Mutating a minibinder against Craniofacial development protein 2

The starting design was a 63-residue minibinder that laid one strand alongside a strand of its target, Craniofacial development protein 2 from Aquatica leii, and rested its helix against a target helix. All structures and binding outcomes here were predicted from models of the interface, not measured.

Target sequence: MIQPGKIRDIVQTLEKYKIDIIAIQELRWAEEGEINKSNYTIFWSGGKKQGNNGTGFIVTQKQMKNIIKFEAINDRISKLRIRGQISNTTLICVYAPTEVDTNEKKEDFYEKLIRECEKTP

Starting binder: MSLRLDTRELPNGTRVVSLSIDGRPFLLLFPPGNPGPPSDDPEAIEEFRARLERALERRRRRR

Modelled complex:
């Protein structure tokens, strides 16, 4: 489970740079979920095994009215669909494989990423 | 078929890859410290693009 201090540091970054939506990684929380706090909401995707990387988003509460959907794909890919004035937008948080990962793992990641892009309206 | 890619970095260190597949736009976000392609490394960016292109080609052949 991610340490509370790490979340506090990320939230401070939101306030410092006046950012409403920030992509995050390495929560190492299993499964997926949504935690609503007074000033922000945390969305995460950790996959089946605890201790894996994990991706997600932190969103300020003032921007939550524009969030249509969070989709937990796996520990390396998550999607956040956002309402826009003219058209909607999907943000995709990614944790790409490193040089030490096998070619099979790299290829699987890119295939899943393309599949998710093609699913996006 | 076309795949276009542009990369930039936000003030907090998040890299943003603007991706267009056949005219459809996507935004990929790489949080700080992520192993994704650095915005100042053209070779890494080209490798990322090539892997995406190969994956797209494989998927379309299955259709």
């Amino acid at each position: 489970m991610i340490q509370p201090g790490k979340i506090r540091d990320i939230v401070q970054t939101l306030e410092k740079y006046k950012i409403d939506i920030i992509a995050i990684q390495e929560l190492r929380w299993a499964e997926e979920g949504e935690i609503n706090k007074s000033n922000y909401t945390i969305f995460w995707s950790g996959g089946k095994k605890q201790g894996n990387n994990g991706t997600g988003f932190i969103v300020t509460q003032k921007q939550m009215k524009n969030i249509i959907k969070f989709e937990a794909i796996n520990d390396r890919i998550s999607k956040l669909r956002i309402r826009g004035q003219i058209s909607n937008t999907t943000l995709i948080c990614v944790y790409a494989p490193t040089e030490v990962d096998t070619n099979e793992k790299k290829e699987d990641f890119y295939e899943k990423l393309i599949r998710e892009c093609e699913k996006t309206p | 078929m076309s795949l276009r890619l542009d990369t930039r970095e936000l003030p907090n260190g998040t890299r943003v890859v603007s991706l267009s597949i056949d005219g459809r736009p996507f935004l990929l976000l790489f949080p700080p410290g992520n192993p994704g392609p650095p915005s100042d490394d053209p070779e890494a960016i080209e490798e990322f693009r090539a892997r995406l292109e190969r994956a797209l080609e494989r998927r379309r052949r299955r259709r």

Binder L27 and L29, on the third strand, made backbone hydrogen bonds with target I92 and V94. The following loop lay against target Q25, Y95 and T98, and the binder helix covered target Y110, L113 and I114. Each candidate carried binder mutations made on the incumbent, the best design so far, and was compared with it.

The first candidate carried R51→E and L52→F in the helix, where R51 touched target K106 and Y110, and L52 touched target Y110, L113 and I114. The variant showed poorer predicted binding. E51 lost K106 despite its complementary charge, and F52 lost Y110, so the helices may have fitted together less well.

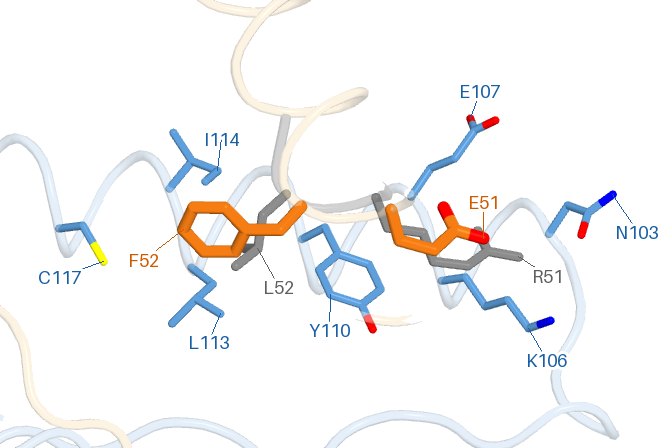
L52→F and R51→E near target K106, Y110, L113 and I114, with old side chains gray, new ones orange and target residues blue. Each close-up shows one of several predicted models, with close polar atoms joined by dashes; the discussion ignores those that don't recur across predictions.

Next came R24→E and L29→A in the third strand. R24 had hydrogen-bonded to the target T120 backbone, and L29 lay against target A23 and L91. The pair made for a worse binder in the model. E24 found a salt bridge with target R81, while A29 kept the strand pairing but lost the side-chain packing, probably leaving hydrophobic surface uncovered.

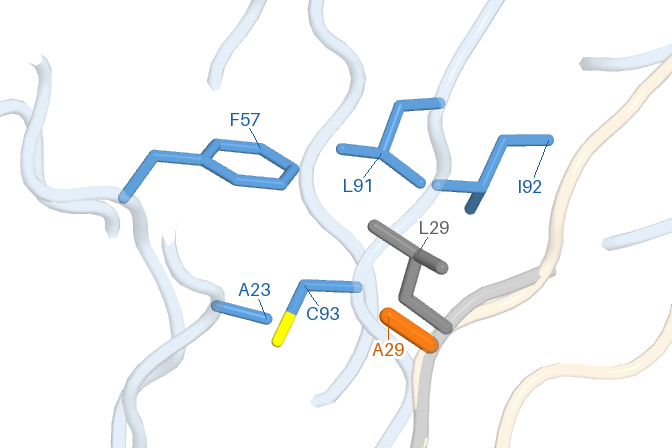
L29→A beside target A23, F57 and L91.

P35→A changed a loop proline resting on target Y95 and T98, and F48→S a helix residue on target Y110. The predicted outcome was a loss of affinity. Both smaller side chains only grazed the target, and new polar contacts elsewhere apparently did not repay the lost packing.

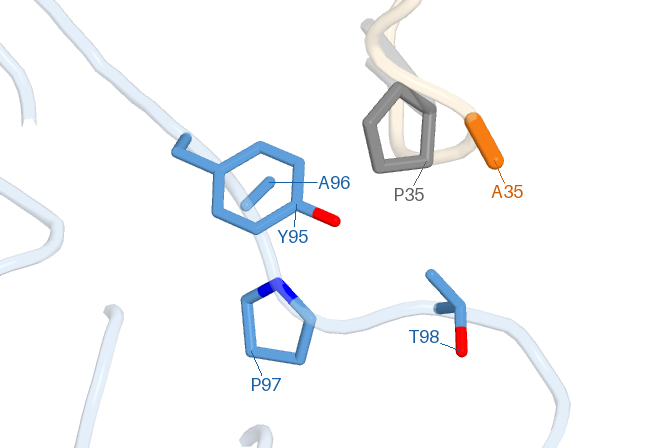
P35→A beside target Y95 through T98.

I21→E, at a second-strand position just reaching target I114 and C117, was paired with R24→W, at the arginine bonded to target T120. Predicted affinity was compromised. W24 settled against target I114, C117 and E118, but E21 found no stable partner. Charge beside a hydrophobic patch, or the lost arginine bond, could have been responsible.

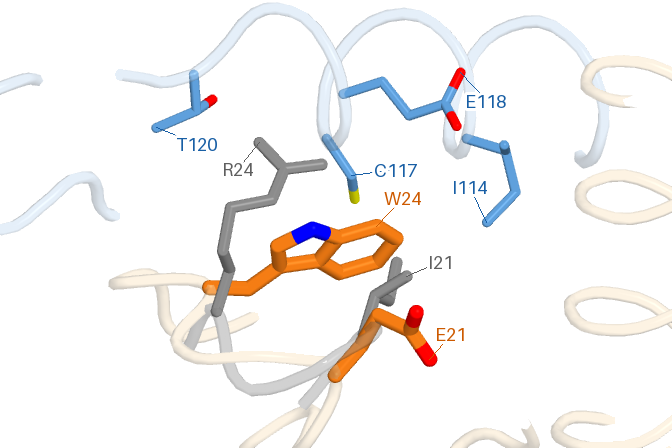
R24→W and I21→E near target I114, C117, E118 and T120.

G36→N replaced a loop glycine that grazed target A96, and R59→Y a helix arginine that paired with target E118 but lay against target R115. This binder was expected to bind more avidly than the incumbent, and replaced it. N36 hydrogen-bonded to the target P97 backbone, Y59 covered target I114, R115 and E118, and binder R24 picked up a salt bridge to E118. The added bonding and relief of charge repulsion may both have helped.

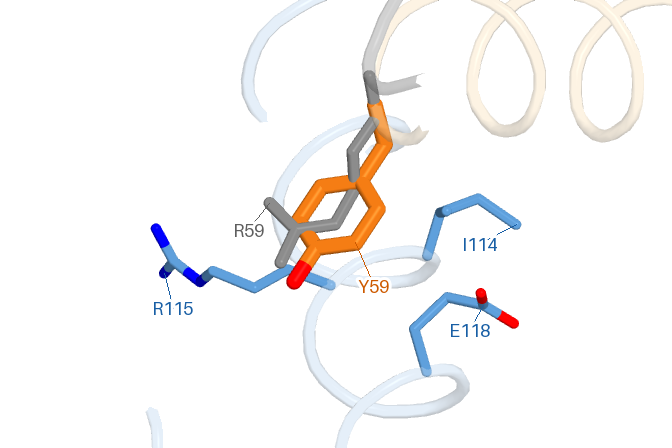
R59→Y beside target I114, R115 and E118.

On that background came N12→Q, in a loop touching target T13, Y17 and I19, and L27→F, over target T89 and L91. The variant showed essentially unchanged predicted binding and was not kept. Both side chains retained their packing partners, suggesting that extra bulk was accommodated without benefit.

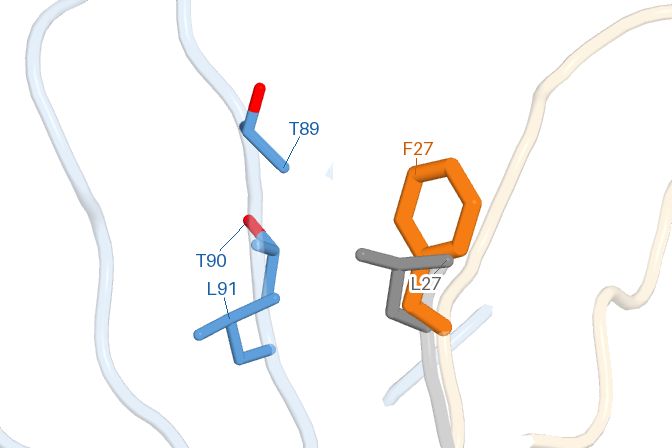
L27→F beside target T89, T90 and L91.

L28→V shortened a strand residue contacting target I92 and L113, while R63→M changed the free C-terminal residue. Together they made for a comparable binder in the model, and the incumbent stayed. V28 touched target V94 instead, perhaps an even hydrophobic trade, and M63 remained unengaged.

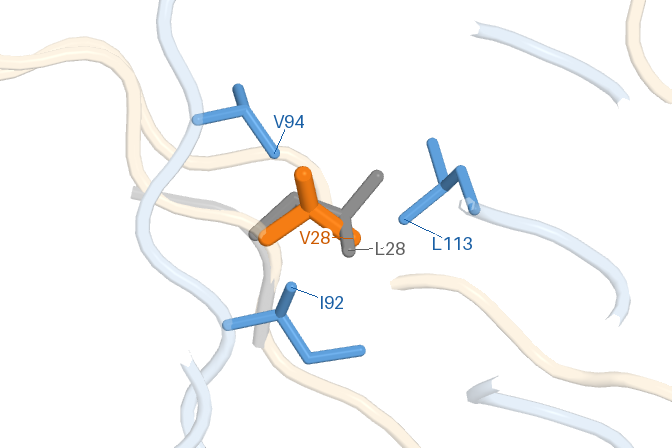
L28→V among target I92, V94 and L113.

The next candidate combined N12→S, L29→I, N36→L and Y59→R. The old residues had met, respectively, the target's Y17 patch, A23 and L91, the P97 backbone, and I114, R115 and E118. The prediction was a loss of affinity. S12 disengaged, I29 lost L91, L36 could not make the side-chain hydrogen bond, and R59 regained its salt bridge but lost I114. Any of these losses could have contributed.

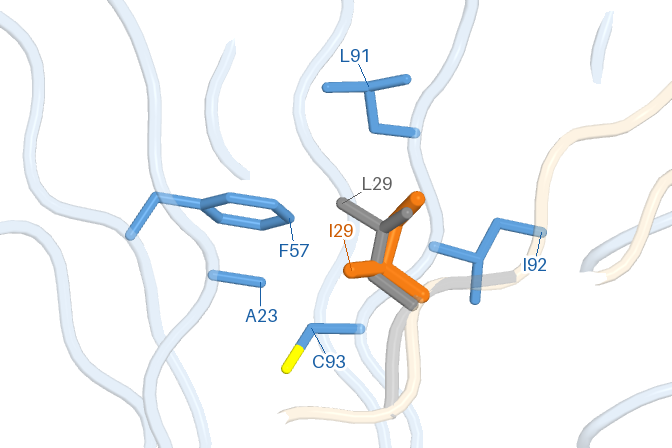
L29→I beside target A23, F57 and L91.

L19→Y, at a second-strand position grazing target C117, came with L29→N, over target A23 and L91, and N34→K, at a loop residue hydrogen-bonded to target Q25 and V94. Computed affinity was severely compromised. Y19 leaned on C117, but N29 lost L91 and K34 gave up both original bonds. A polar amide at the hydrophobic site around position 29 was a plausible cause, though not an isolated one.

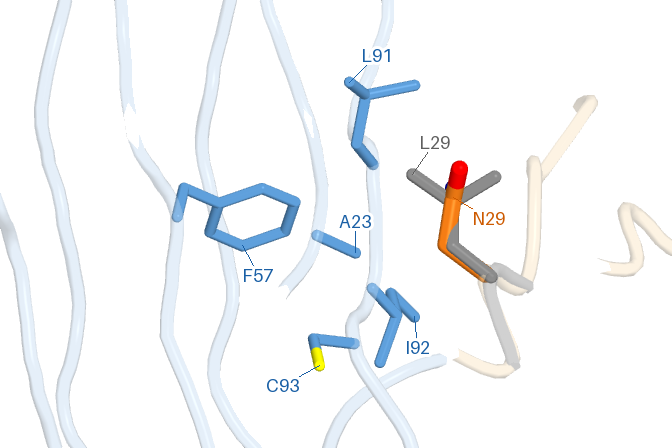
L29→N beside target A23, L91 and C93.

T7→V altered a first-strand residue with no stable target contact, and N36→S the residue bonded to target P97. The binder was expected to bind about as avidly as the incumbent, which was retained. V7 stayed uninvolved, and S36 bonded to the backbone of target A96 and P97, so a small hydroxyl apparently could stand in for the amide.

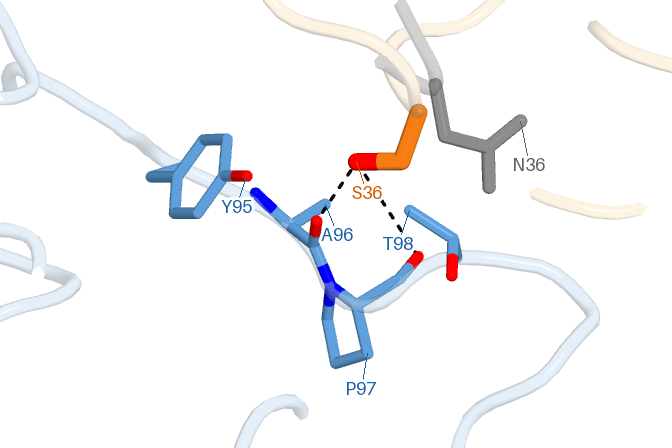
N36→S beside target A96, P97 and T98.

F26→Y and F30→D changed strand residues lying on target C117 and T120 and on target V94, respectively, while L56→V changed a helix residue on target I114 and E118. The variant showed far poorer predicted binding. It could not be placed reliably on the target, so its contacts were unknown. A carboxylate facing V94 would be chemically unfavorable, but that explanation was only conjecture.

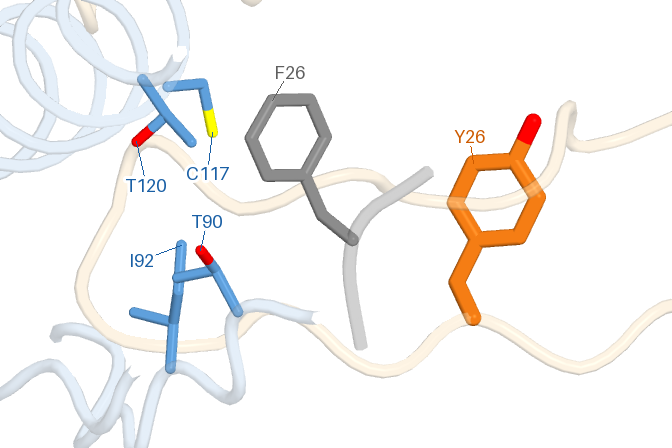
F26→Y, with the variant laid onto the earlier design's pose, near target T90, I92, C117 and T120.

L29→I, over target A23 and L91, was then combined with R51→Y, on target Y110 and near target K106. The two made for a worse binder by prediction. Y51 touched both neighbors without charge repulsion, but I29 again lost L91, and binder P11 and N12 left target Y17. Isoleucine's branching close to the backbone may have suited this site less well.

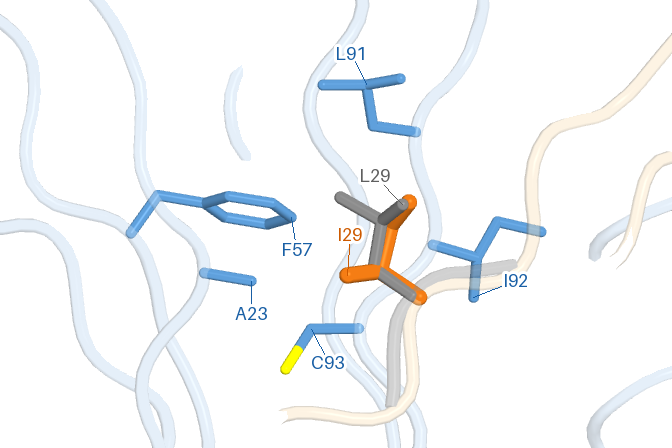
L29→I beside target A23, L91 and I92.

L27→D and L29→F replaced the two leucines flanking target L91, which also touched target T89 and A23, respectively. The computed outcome was a loss of affinity. F29 kept the leucine's contacts, whereas D27 lost its packing and its backbone bond to target T90. That pointed toward the aspartate, without clearing the phenylalanine.

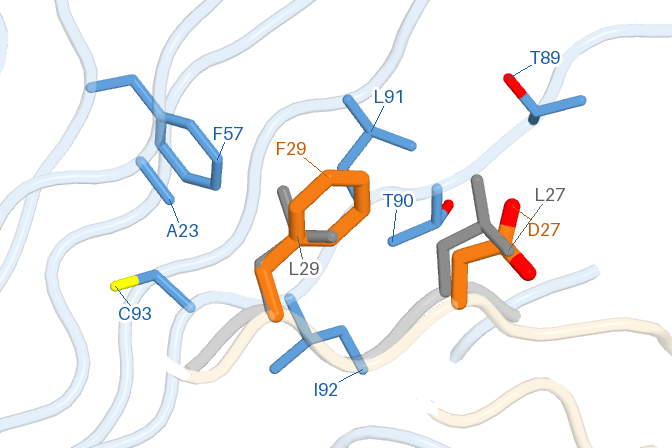
L29→F and L27→D near target A23, T89, T90 and L91.

Another candidate joined N12→E, R15→V, L27→R and N34→A. N12 lay on the target's Y17 patch, R15 had no stable partner, L27 covered target T89 and L91, and N34 bonded to target Q25 and V94. Predicted affinity improved, and all four were carried forward. E12 kept its contacts, V15 made none, and A34 gave up the hydrogen bonds. R27 preserved the strand pairing and L91 packing, probably through an aliphatic stem that aspartate lacks. Binder R58 gained a salt bridge to target E107, but the contacts did not clearly explain the gain.

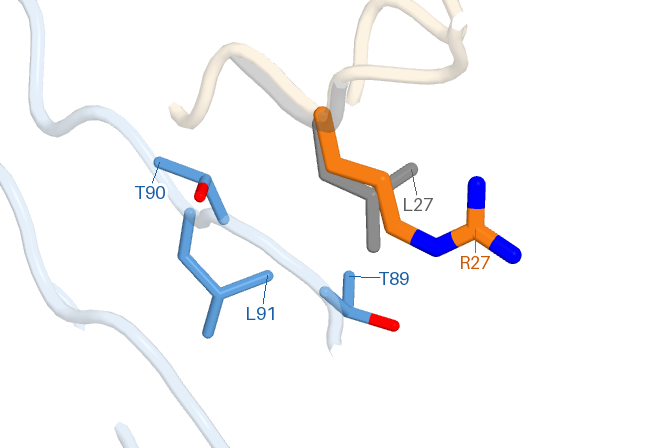
L27→R beside target T89, T90 and L91.

D6→S in the first strand, D41→S in a loop and R63→Q at the terminus all changed residues without lasting target contacts. The resulting binder was expected to bind more avidly and became the incumbent. None of the new residues engaged the target either. Binder Y59 regained target I114, lost with the previous candidate, but the cause remained unclear.

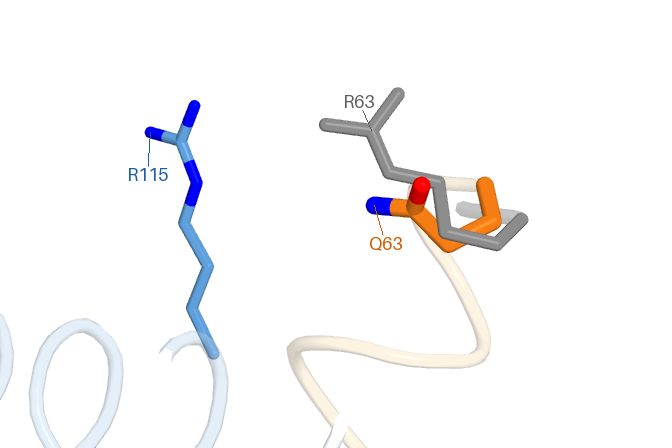
R63→Q with target R115.

L19→I, in light contact with target C117, was tried with L52→D, on target Y110 and I114. The variant showed much poorer modelled binding. I19 had no stable contact, and D52 lost Y110 and sat near target E118. Putting an acid into a hydrophobic helix interface, close to another acid, was probably costly.

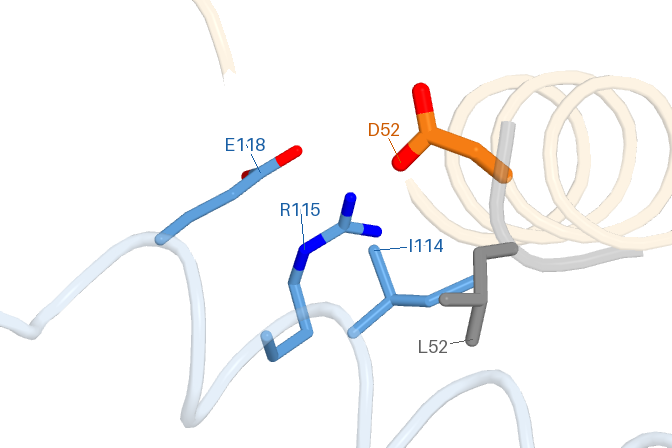
L52→D, with the old binder laid onto the new pose, near target I114, R115 and E118.

F26→L changed the strand residue on target C117 and T120, and A55→Y a helix residue on target Y110 and I114. They made for a better binder in the model, and both were kept. L26 contacted target I92 and C117, while Y55 spread across target E107, Y110, E111 and I114 and hydrogen-bonded to E107. The tyrosine plausibly covered surface that alanine could not reach, though the leucine may have shared the credit.

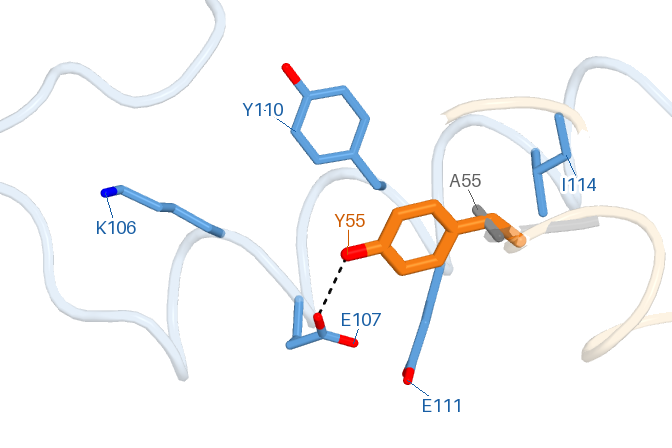
A55→Y among target E107, Y110, E111 and I114.

R24→N, P35→Y and R60→Y were made together. R24 had bonded to target E118 and T120 and touched target P121, P35 rested on target Y95 and T98, and helix residue R60 paired with E118. The predicted outcome was a large loss of affinity. N24 disengaged and both tyrosines only brushed the target. Losing the salt bridges to E118 along with the loop packing probably accounted for it.

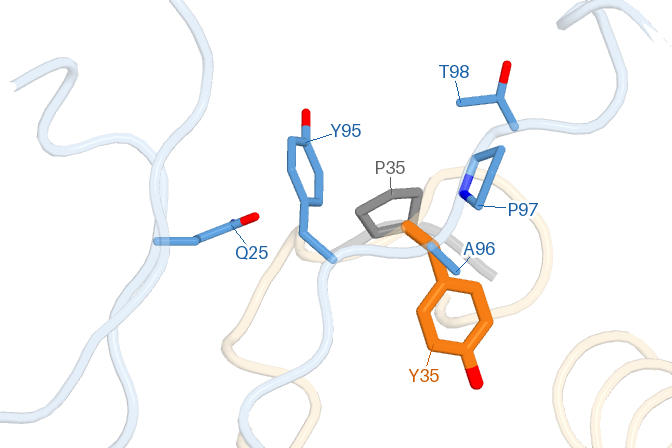
P35→Y near target Q25 and Y95 through T98.

The best design overall was therefore the one completed by F26→L and A55→Y, which also carried D6→S, N12→E, R15→V, L27→R, N34→A, G36→N, D41→S, R59→Y and R63→Q. It was predicted to bind far better than the starting design, with a confidently modelled interface.

Final binder: MSLRLSTRELPEGTVVVSLSIDGRPLRLLFPPGAPNPPSDSPEAIEEFRARLERYLERYRRRQ

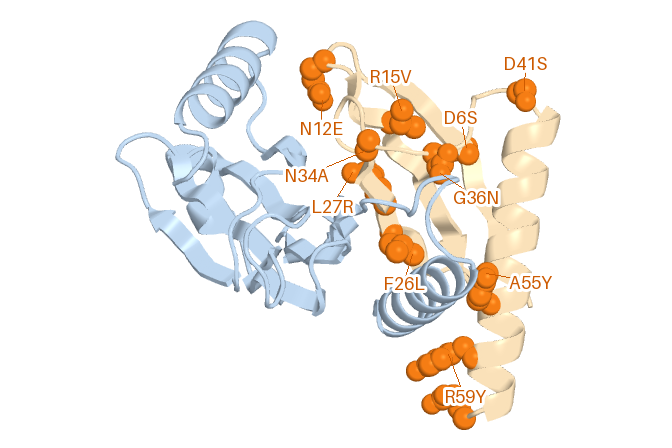
The final complex, with the target pale blue, the binder pale orange and side chains differing from the start as orange spheres.

The predictions favored a binder strand paired with target T90, I92 and V94, with hydrophobic side chains at binder positions 26, 28, 29 and 30. Every candidate that replaced L29 fared worse, although none changed it alone. Position 27 accepted leucine, phenylalanine or arginine, all able to reach target L91. In the binder loops, the favored designs kept P31 and P35 against the target, a small hydrogen-bonding residue at 36, and enough length at 12 to reach target Y17.

Against the target helix, the predictions favored binder R51, leucines at 52 and 56, tyrosines at 55 and 59, and arginines at 24, 58, 60 and 62 facing the acidic rim of target E107, E111 and E118. Bearing in mind that mutations always came in groups, they argued against replacing binder R24, L29 or P35, and against acids at binder positions 21, 27, 30 and 52, where the target offered mostly hydrophobic surface.